Designing a minibinder for L-threonylcarbamoyladenylate synthase

The site on L-threonylcarbamoyladenylate synthase poses a mixed chemical problem. Its strands and loops place greasy side chains beside charged ones and backbone groups available for hydrogen bonding. A binder has to cover the nonpolar surface while replacing the water it strips from polar groups.

Target sequence: MMDRIRQELENGGAVVLPTETVYGLFAKALDEKAVDHVYQLKRRPRDKALNLNIASLEDILHFSKNQPTYLQKLVETFLPGPLTIILEANDRVPYWVNSGLATVGFRMPSHPITLDLIRETGPLIGPSANISGQASGVTFNQILEDFDQEVLGLEDDAFLTGQDSTILDLSGDKVKILRQGAIKREDILARLPEISFEEE

Starting binder, a helical chain of 74 residues: EELKKKKKKDLEKLKKLVKLFDKYYKEGNKEKIEKVVKEISEVGKKLRKYSDDLDELKEVTKDSSLIKYMYLGD

The two are predicted to dock like this:
Amino acid sequence: MMDRIRQELENGGAVVLPTETVYGLFAKALDEKAVDHVYQLKRRPRDKALNLNIASLEDILHFSKNQPTYLQKLVETFLPGPLTIILEANDRVPYWVNSGLATVGFRMPSHPITLDLIRETGPLIGPSANISGQASGVTFNQILEDFDQEVLGLEDDAFLTGQDSTILDLSGDKVKILRQGAIKREDILARLPEISFEEE
Amino acid sequence: EELKKKKKKDLEKLKKLVKLFDKYYKEGNKEKIEKVVKEISEVGKKLRKYSDDLDELKEVTKDSSLIKYMYLGD
Repeated sequence: MMDRIRQELENGGAVVLPTETVYGLFAKALDEKAVDHVYQLKRRPRDKALNLNIASLEDILHFSKNQPTYLQKLVETFLPGPLTIILEANDRVPYWVNSGLATVGFRMPSHPITLDLIRETGPLIGPSANISGQASGVTFNQILEDFDQEVLGLEDDAFLTGQDSTILDLSGDKVKILRQGAIKREDILARLPEISFEEE
Repeated sequence: EELKKKKKKDLEKLKKLVKLFDKYYKEGNKEKIEKVVKEISEVGKKLRKYSDDLDELKEVTKDSSLIKYMYLGD
């Protein structure tokens, strides 16, 4: 089973993998055809950007620039975990991932098998495993039904919380919370009290 | 040079498109939002071809709701 998942990723296909939030539909981020395939499967509008799923701070630094001084401590404290961070992109970020923006989002999922696959294959995109505009799937069987049994994946329903990640935009002078998930401002300030948040 | 002139023209186009995006986003006009974001992405792709330096692209988009719009969703 795992050999089939690895082969599917290497061949530019998409696979459903568990995370601590929801299941993701993962594909090689640096493979334009693989990314296009995920947009088509999800019926995702091209005006919605994707995140890079990475496995290390080194990978975050590899695809970003002008990082805030607190980045290392933030990553060490909260990643892997249900936190998406947006940083300034450098020129290594492909257009088909960030839709031509100057920023890129990063996730480091905490599921050990998913994280090992990211280490083995390099950065993956992994938007939620659902048809766009529908609820995120929290059971593997429902996801298989939603995609007409056309997707391969790994079942681990018990690992998911079903709650989306917190999204922080770190690309400006102050941190913006774009989406509130499980990790709260108070949790961040308790560990990194030097961080300034922008008012909503 | 001619490359600098071409880049400047596309940056001005991007500034106009981002202002239109913010207007349409505030109005809630889904069709106009989708169309203008597509145009923004095309101009952004061109700008990235001219230069490795994305600072000017960042400056044009930093105060807009565009980033929030593009990262919120499924």

All structures and effects here are model predictions, and none has been checked by experiment. Each design makes swaps in the reference, the best binder so far, and is compared with it. Swaps carry forward only when a design becomes the reference. Residues belong to the binder unless identified as the target's.

Design 1. What does Val37Ile/Leu72Phe do, in helix 2 and the tail?

Result: Predicted binding is weaker. Ile37 rests against target Asp47, as valine did. Phe72 still touches target Arg179 but loses leucine's backbone hydrogen bond to target Lys48, which may be the cost.

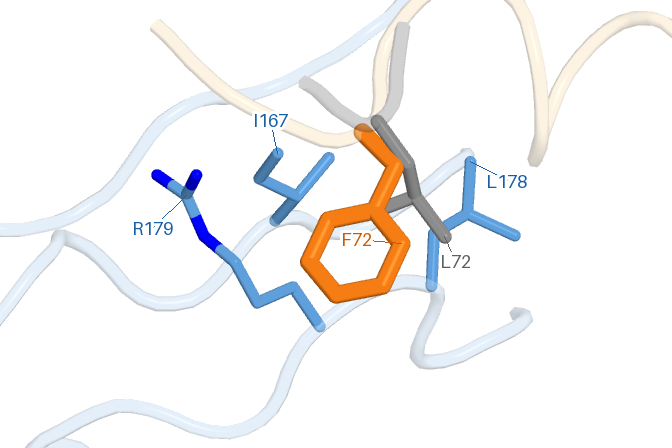
Leu72Phe near target Ile167, Leu178 and Arg179, with the old side chain gray, the new one orange and target residues blue. The close-ups each come from a single predicted structure, whose polar contacts are dashed; the text counts only contacts that most of the models share.

Design 2. How does Leu57Phe/Leu66His/Tyr71His fare, in helices 3 and 4?

Result: It is expected to hurt badly, and no reliable complex emerges. In the reference, both leucines lie against target Leu101. Tyr71 nestles among target Ala49, Ile86, Leu101 and Val104 and hydrogen-bonds to the strand at Thr103 and Val104. Smaller, more polar histidine may suit that pocket poorly, though all three swaps disturb the same patch.

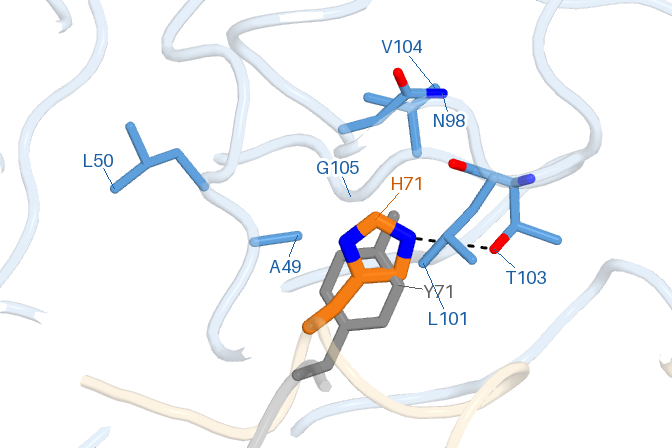
Tyr71His among target Ala49, Leu101, Thr103 and Val104.

Design 3. What follows from Lys45Ile/Gly73Val, in helix 2 and the tail?

Result: Predicted binding is about the same. Ile45 leans on target Tyr95 as lysine did, suggesting that this contact needs no charge. Val73 reaches target Lys48, while Tyr71 loses its hydrogen bond to target Val104.

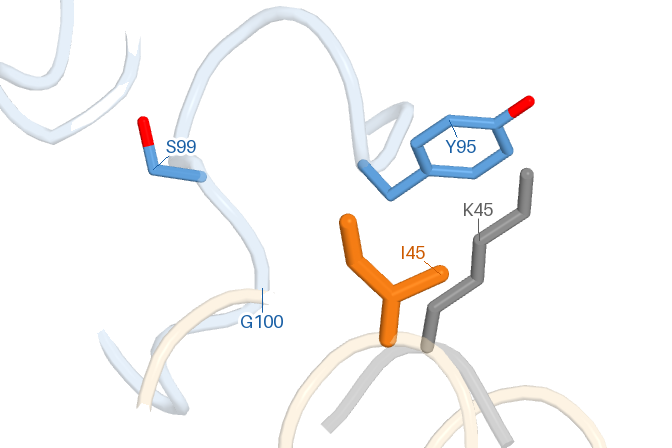
Lys45Ile beside target Tyr95, Ser99 and Gly100.

Design 4. What about Ser41Trp/Lys68Tyr/Leu72Val, from helix 2 to the tail?

Result: These swaps are expected to hurt. Trp41 trades serine's hydrogen bond to the target Ser99 backbone for packing on that residue and target Tyr95. Tyr68 stays on target Leu178. Val72 joins it there but, like Phe72, loses the backbone bond to target Lys48. The added packing apparently fails to repay the lost bonds.

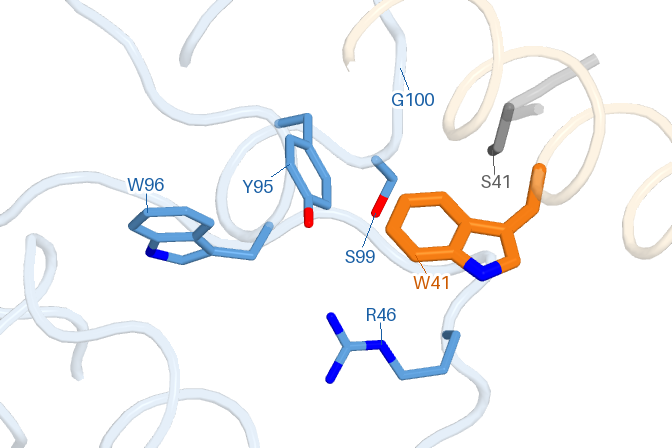
Ser41Trp near target Arg46, Tyr95 and Ser99.

Design 5. How does Asp55Thr/Leu66Tyr/Gly73Tyr compare, in helices 3 and 4 and the tail?

Result: Predicted binding holds level. Thr55 gives up a salt bridge to target Lys65 but also removes a negative charge near target Glu88, so the effects may cancel. Tyr66 keeps the contact with target Leu101. The Tyr73 backbone bonds to target Lys48, while Tyr69 loses its bond to target Asp47.

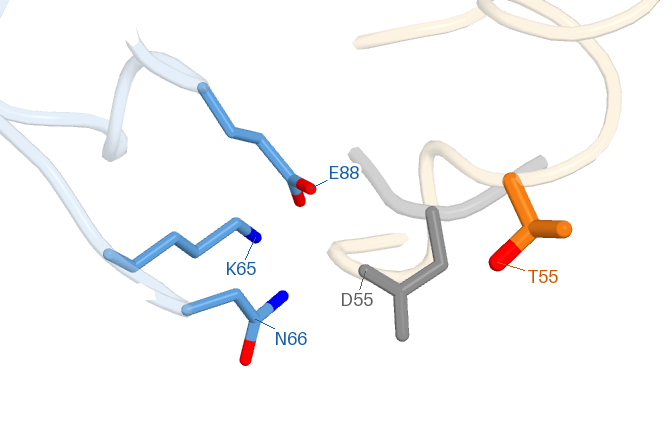
Asp55Thr near target Lys65, Asn66 and Glu88.

Design 6. What happens with Val37Tyr/Gly44Leu, both in helix 2?

Result: Binding is predicted to weaken. Tyr37 adds a hydrogen bond to the target Asp47 backbone, and Leu44 only grazes target Ser99 and Gly100. Meanwhile, Ser41 loses its bond to target Ser99 and Lys45 leaves target Tyr95. The extra bulk may nudge the helix out of place.

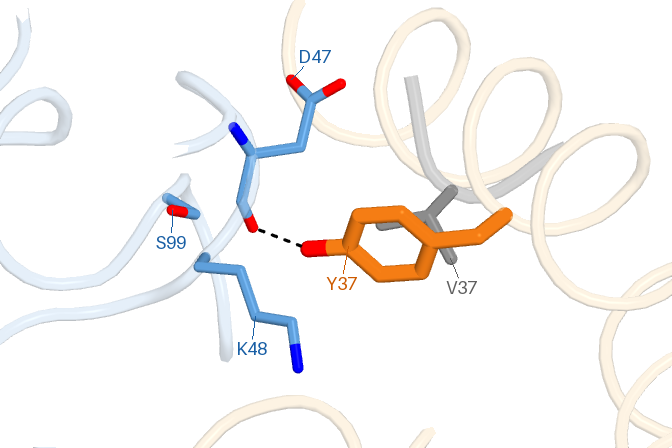
Val37Tyr near target Asp47, Lys48 and Ser99.

Design 7. What does Ser41Asn/Lys58His do, in helices 2 and 3?

Result: Predicted binding is stronger, and this becomes the reference. His58 gives up lysine's salt bridge to target Glu88, but lies across target Glu88, Ala102 and Ser171, bonding to that serine's side chain as well as its backbone. Asn41 loses its predecessor's hydrogen bond and makes only glancing contact, while Met70 gains packing on target Ser99. The ring at 58 is the likelier contributor, although the swaps are not separated.

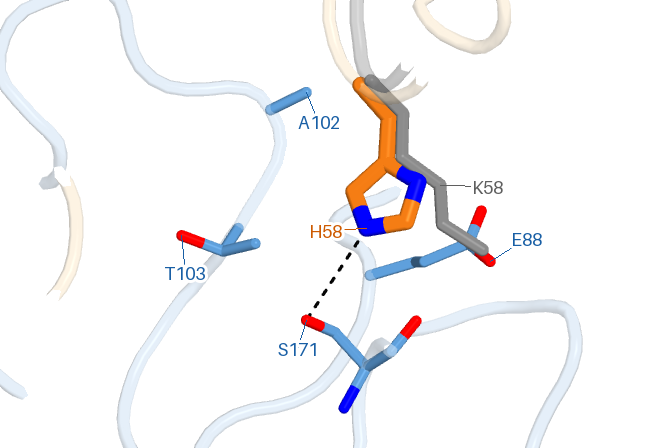
Lys58His against target Glu88, Ala102, Thr103 and Ser171.

Design 8. How does Lys45Arg/His58Gln/Tyr71Leu fare, across helices 2 to 4?

Result: Predicted binding is far weaker, with no dependable placement on the target. Arginine keeps the charge at 45, but glutamine removes the ring at 58. Leu71 is greasy yet lacks the hydroxyl that lets tyrosine bond to the target strand. Either loss could be responsible.

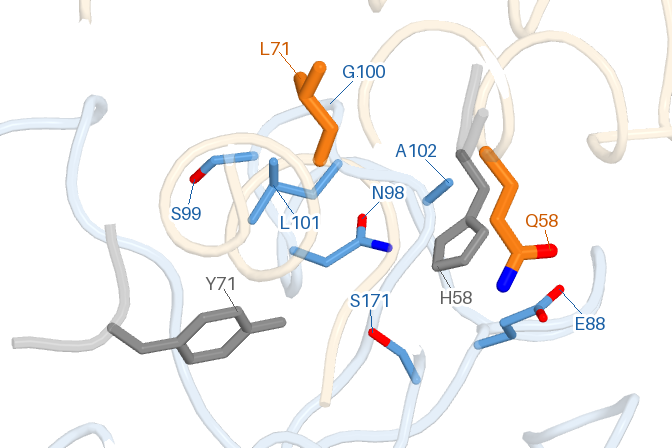
Tyr71Leu and His58Gln overlaid on the reference pose, near target Glu88, Leu101, Ala102 and Ser171.

Design 9. What follows from Asp52Pro/His58Tyr/Leu72Thr, in a connecting loop, helix 3 and the tail?

Result: The combination is expected to help, and it becomes the reference. Pro52 removes a negative charge near target Asp91. Tyr58 keeps histidine's contacts and extends to target Thr103. Thr72 shifts from target Arg179 to Leu178 while preserving the backbone bond to target Lys48. Asn41 now bonds to the target Arg46 backbone, and Asp53 exchanges its salt bridge with target Lys65 for a backbone bond. Any of the swaps may contribute.

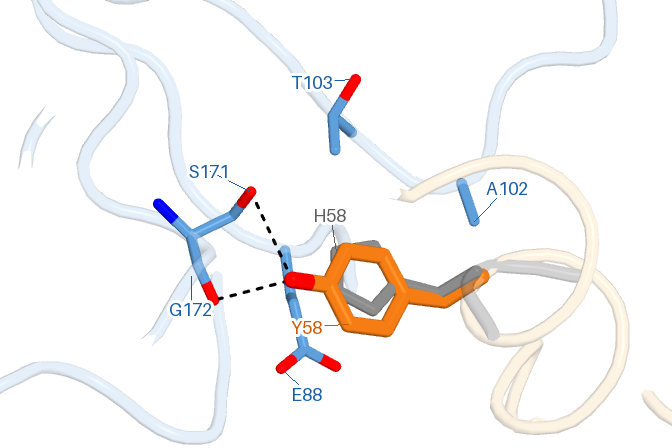
His58Tyr against target Glu88, Ala102, Thr103 and Ser171.

Design 10. What about Tyr69Phe/Tyr71Asp, both in helix 4?

Result: This pair is expected to hurt severely, and the binder finds no trustworthy pose. Phe69 lacks the hydroxyl for bonding to target Asp47. Asp71 would put a short, charged group into the nonpolar pocket by target Ile86 and Val104. Burying charge is costly, making it the stronger suspect.

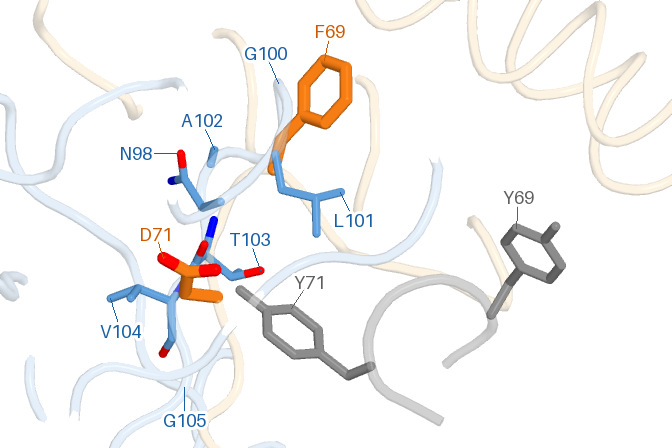
Tyr71Asp and Tyr69Phe overlaid on the reference pose, near target Leu101, Thr103, Val104 and Gly105.

Design 11. How does Lys45Phe/Asp53Trp/Tyr58Leu compare, from helix 2 through helix 3?

Result: Predicted binding drops sharply. Leu58 still touches target Glu88 and Ala102 but loses Thr103 and the hydrogen bonds to Ser171. Phe45 moves from target Tyr95 to Ser99 and Gly100, and Trp53 abandons target Lys65 without finding another partner. The result fits a preference for a polar ring at 58, without isolating it.

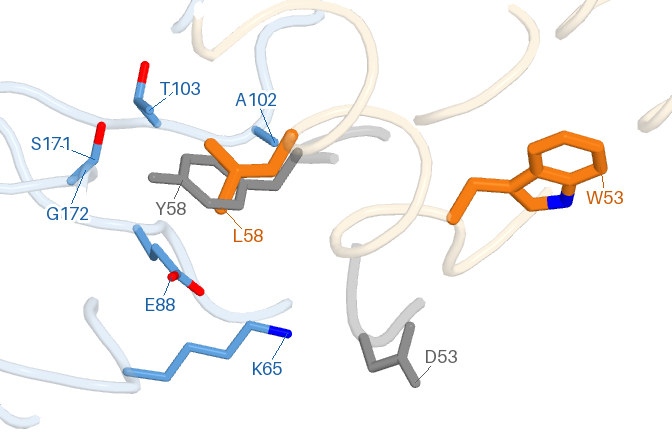
Tyr58Leu and Asp53Trp with target Lys65, Glu88, Ala102 and Ser171.

Design 12. What does Arg48Gln/Ile67Leu/Asp74Asn do, in helices 2 and 4 and the last residue?

Result: Predicted binding is weaker. Asp74 has a salt bridge to target Arg44 and a hydrogen bond to target Asn130 in the reference, and neutral Asn74 makes neither. Gln48 trades arginine's contacts with target Val93, Tyr95 and Asn98 for a bond to the target Leu101 backbone. Leu67 gains packing on target Leu101 and Thr103, apparently too little to compensate.

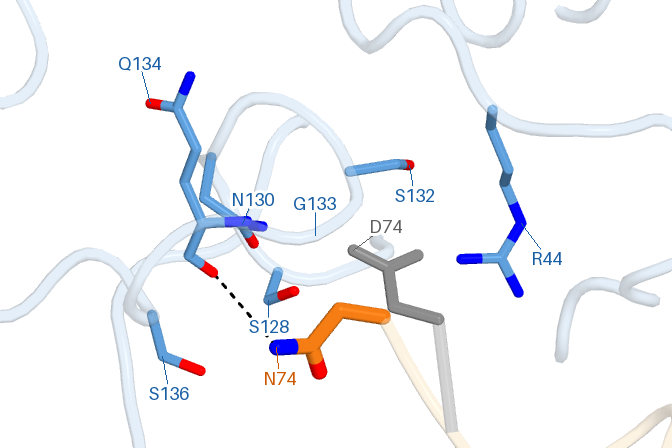
Asp74Asn near target Arg44, Asn130 and Ser132.

Design 13. What happens with Ile33Val/Glu34Arg, neighbors in helix 2?

Result: No real change in binding is predicted. Position 33 has no lasting target contact with either side chain. Arg34 removes a like-charge pairing with target Asp47 but scarcely reaches it, so no salt bridge forms.

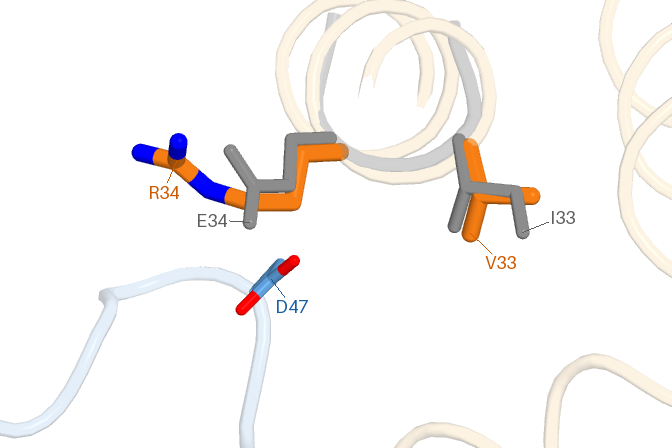
Glu34Arg and Ile33Val with target Asp47.

Design 14. And Lys4Glu/Glu34Arg, in helices 1 and 2?

Result: Predicted binding is again essentially unchanged. Position 4 stays out of the interface, and Arg34 merely brushes target Asp47. With the previous design, this suggests that the repulsion at 34 costs little.

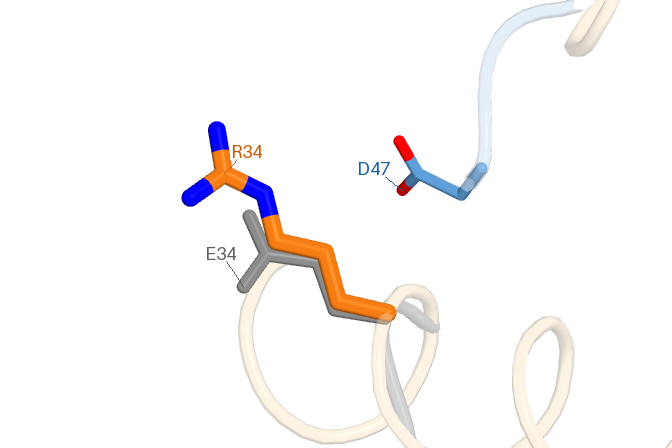
Glu34Arg near target Asp47.

Design 15. How does Leu54Phe/Asp55Ala/Tyr71Arg fare, around helices 3 and 4?

Result: It is expected to hurt. Phe54 keeps the packing on target Ala89 and Ala102, while Ala55 loses the salt bridge to target Lys65. Arg71 packs on target Ile86, Leu101 and Val104 and bonds to Leu50, Asn51 and Thr103, but loses Ala49 and Gly105. Its long chain may partly imitate tyrosine, at the price of bringing charge into the pocket.

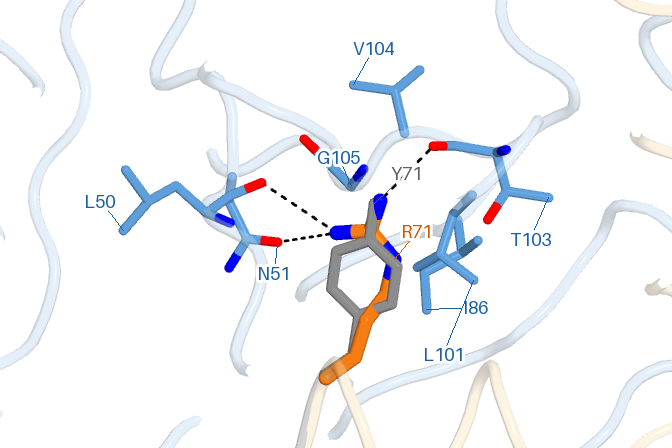
Tyr71Arg among target Leu50, Asn51, Ile86, Leu101 and Val104.

Design 16. What follows from Asn41His/Gly44Glu/Asp74Asn, in helix 2 and the last residue?

Result: Predicted binding weakens. Asn74 finds hydrogen bonds to target Lys42, Ser132 and Ser136, but again lacks the salt bridge to target Arg44. His41 loses the bond to target Arg46, and Glu44 hardly engages the target. Lys45 loses its packing on target Tyr95, as it did with Leu44, hinting that position 44 has little room.

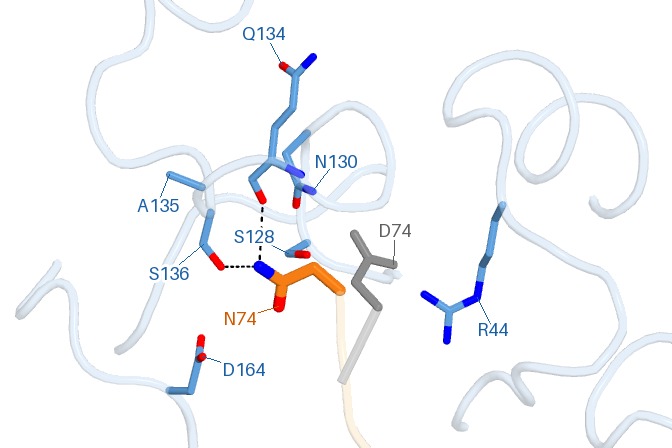
Asp74Asn near target Arg44, Asn130 and Ser136.

Design 17. What about Asn41Gly/Lys68Arg/Asp74Gln, in helices 2 and 4 and the last residue?

Result: Binding is predicted to be much weaker, and no convincing complex forms. Gly41 removes the side chain that bonds to target Arg46 and may loosen the helix. Gln74 removes the charge facing target Arg44. Arg68 is a milder change beside target Leu178, though the blame cannot be divided.

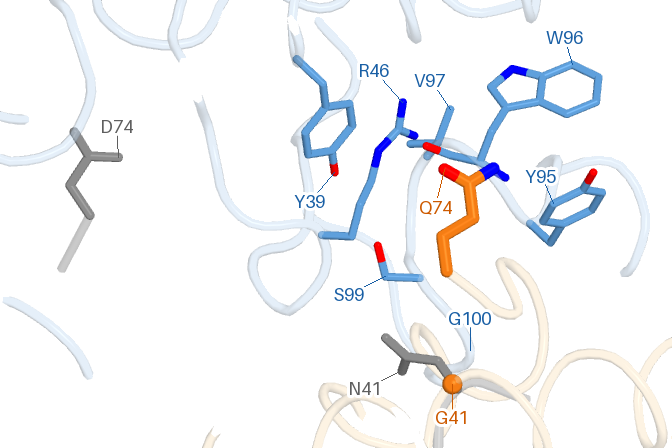
Asp74Gln and Asn41Gly overlaid on the reference pose, with target Arg46, Tyr95 and Ser99.

Design 18. How does Arg48Lys/Asp53Glu/Lys68Gln compare, in helix 2, the following loop and helix 4?

Result: Predicted binding is comparable. The binder's Lys48 keeps the bond to target Asn98 and finds the backbone of target Ser99 and Leu101. Glu53 retains the backbone bond to target Lys65. Gln68 still packs on target Leu178 and adds a bond to its backbone, with no evident net benefit.

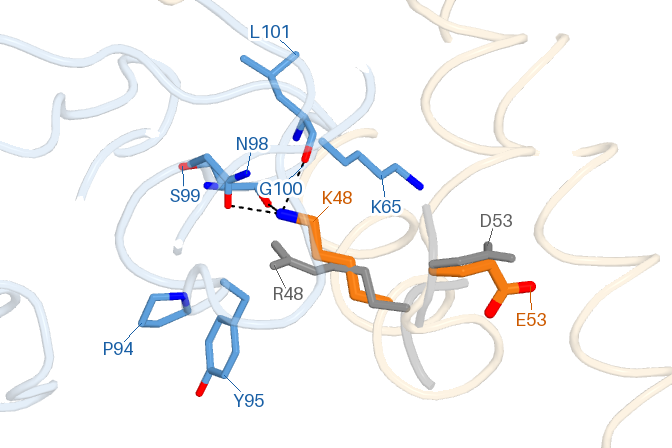
Arg48Lys and Asp53Glu with target Lys65, Tyr95, Asn98 and Ser99.

The best binder overall is design 9, which differs from the start by Ser41Asn/Asp52Pro/Lys58Tyr/Leu72Thr. Its interface is modelled with confidence, and its predicted binding is far stronger than the starting binder's.

Final sequence: EELKKKKKKDLEKLKKLVKLFDKYYKEGNKEKIEKVVKEINEVGKKLRKYSPDLDELYEVTKDSSLIKYMYTGD

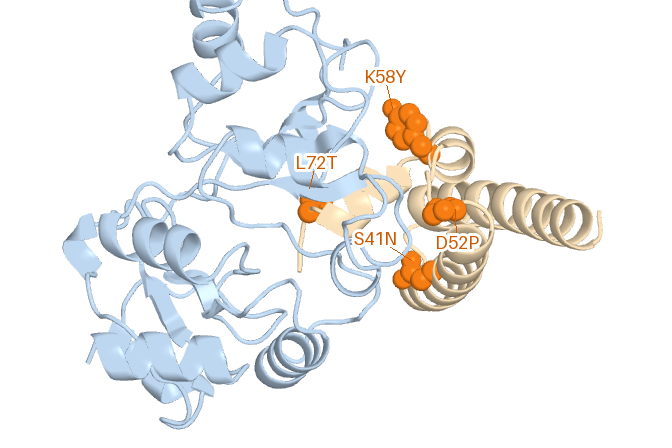
The final complex, with the target pale blue, the binder pale orange and side chains that differ from the start as orange spheres.

What does this target want? Since swaps always come in groups, the preferences are inferences. The predictions favor rings that both pack and hydrogen-bond: Tyr71 in the pocket of target Ala49, Ile86, Leu101 and Val104, and tyrosine or histidine at 58, reaching target Ser171. Around them, Leu54, Leu57, Leu66 and Met70 cover nonpolar target surface, and Tyr69 holds target Asp47 and Lys48.

The predictions also favor aspartate at 74 facing target Arg44, and a residue at 72, such as threonine, that preserves the backbone bond to target Lys48. Asparagine suits 41, arginine or lysine suits 48, and proline at 52 avoids a like charge near target Asp91. Positions 4, 33, 34 and 73 appear tolerant. The changes to avoid are replacing Tyr71, losing the polar ring at 58, neutralizing Asp74, and adding bulk at 41 or 44.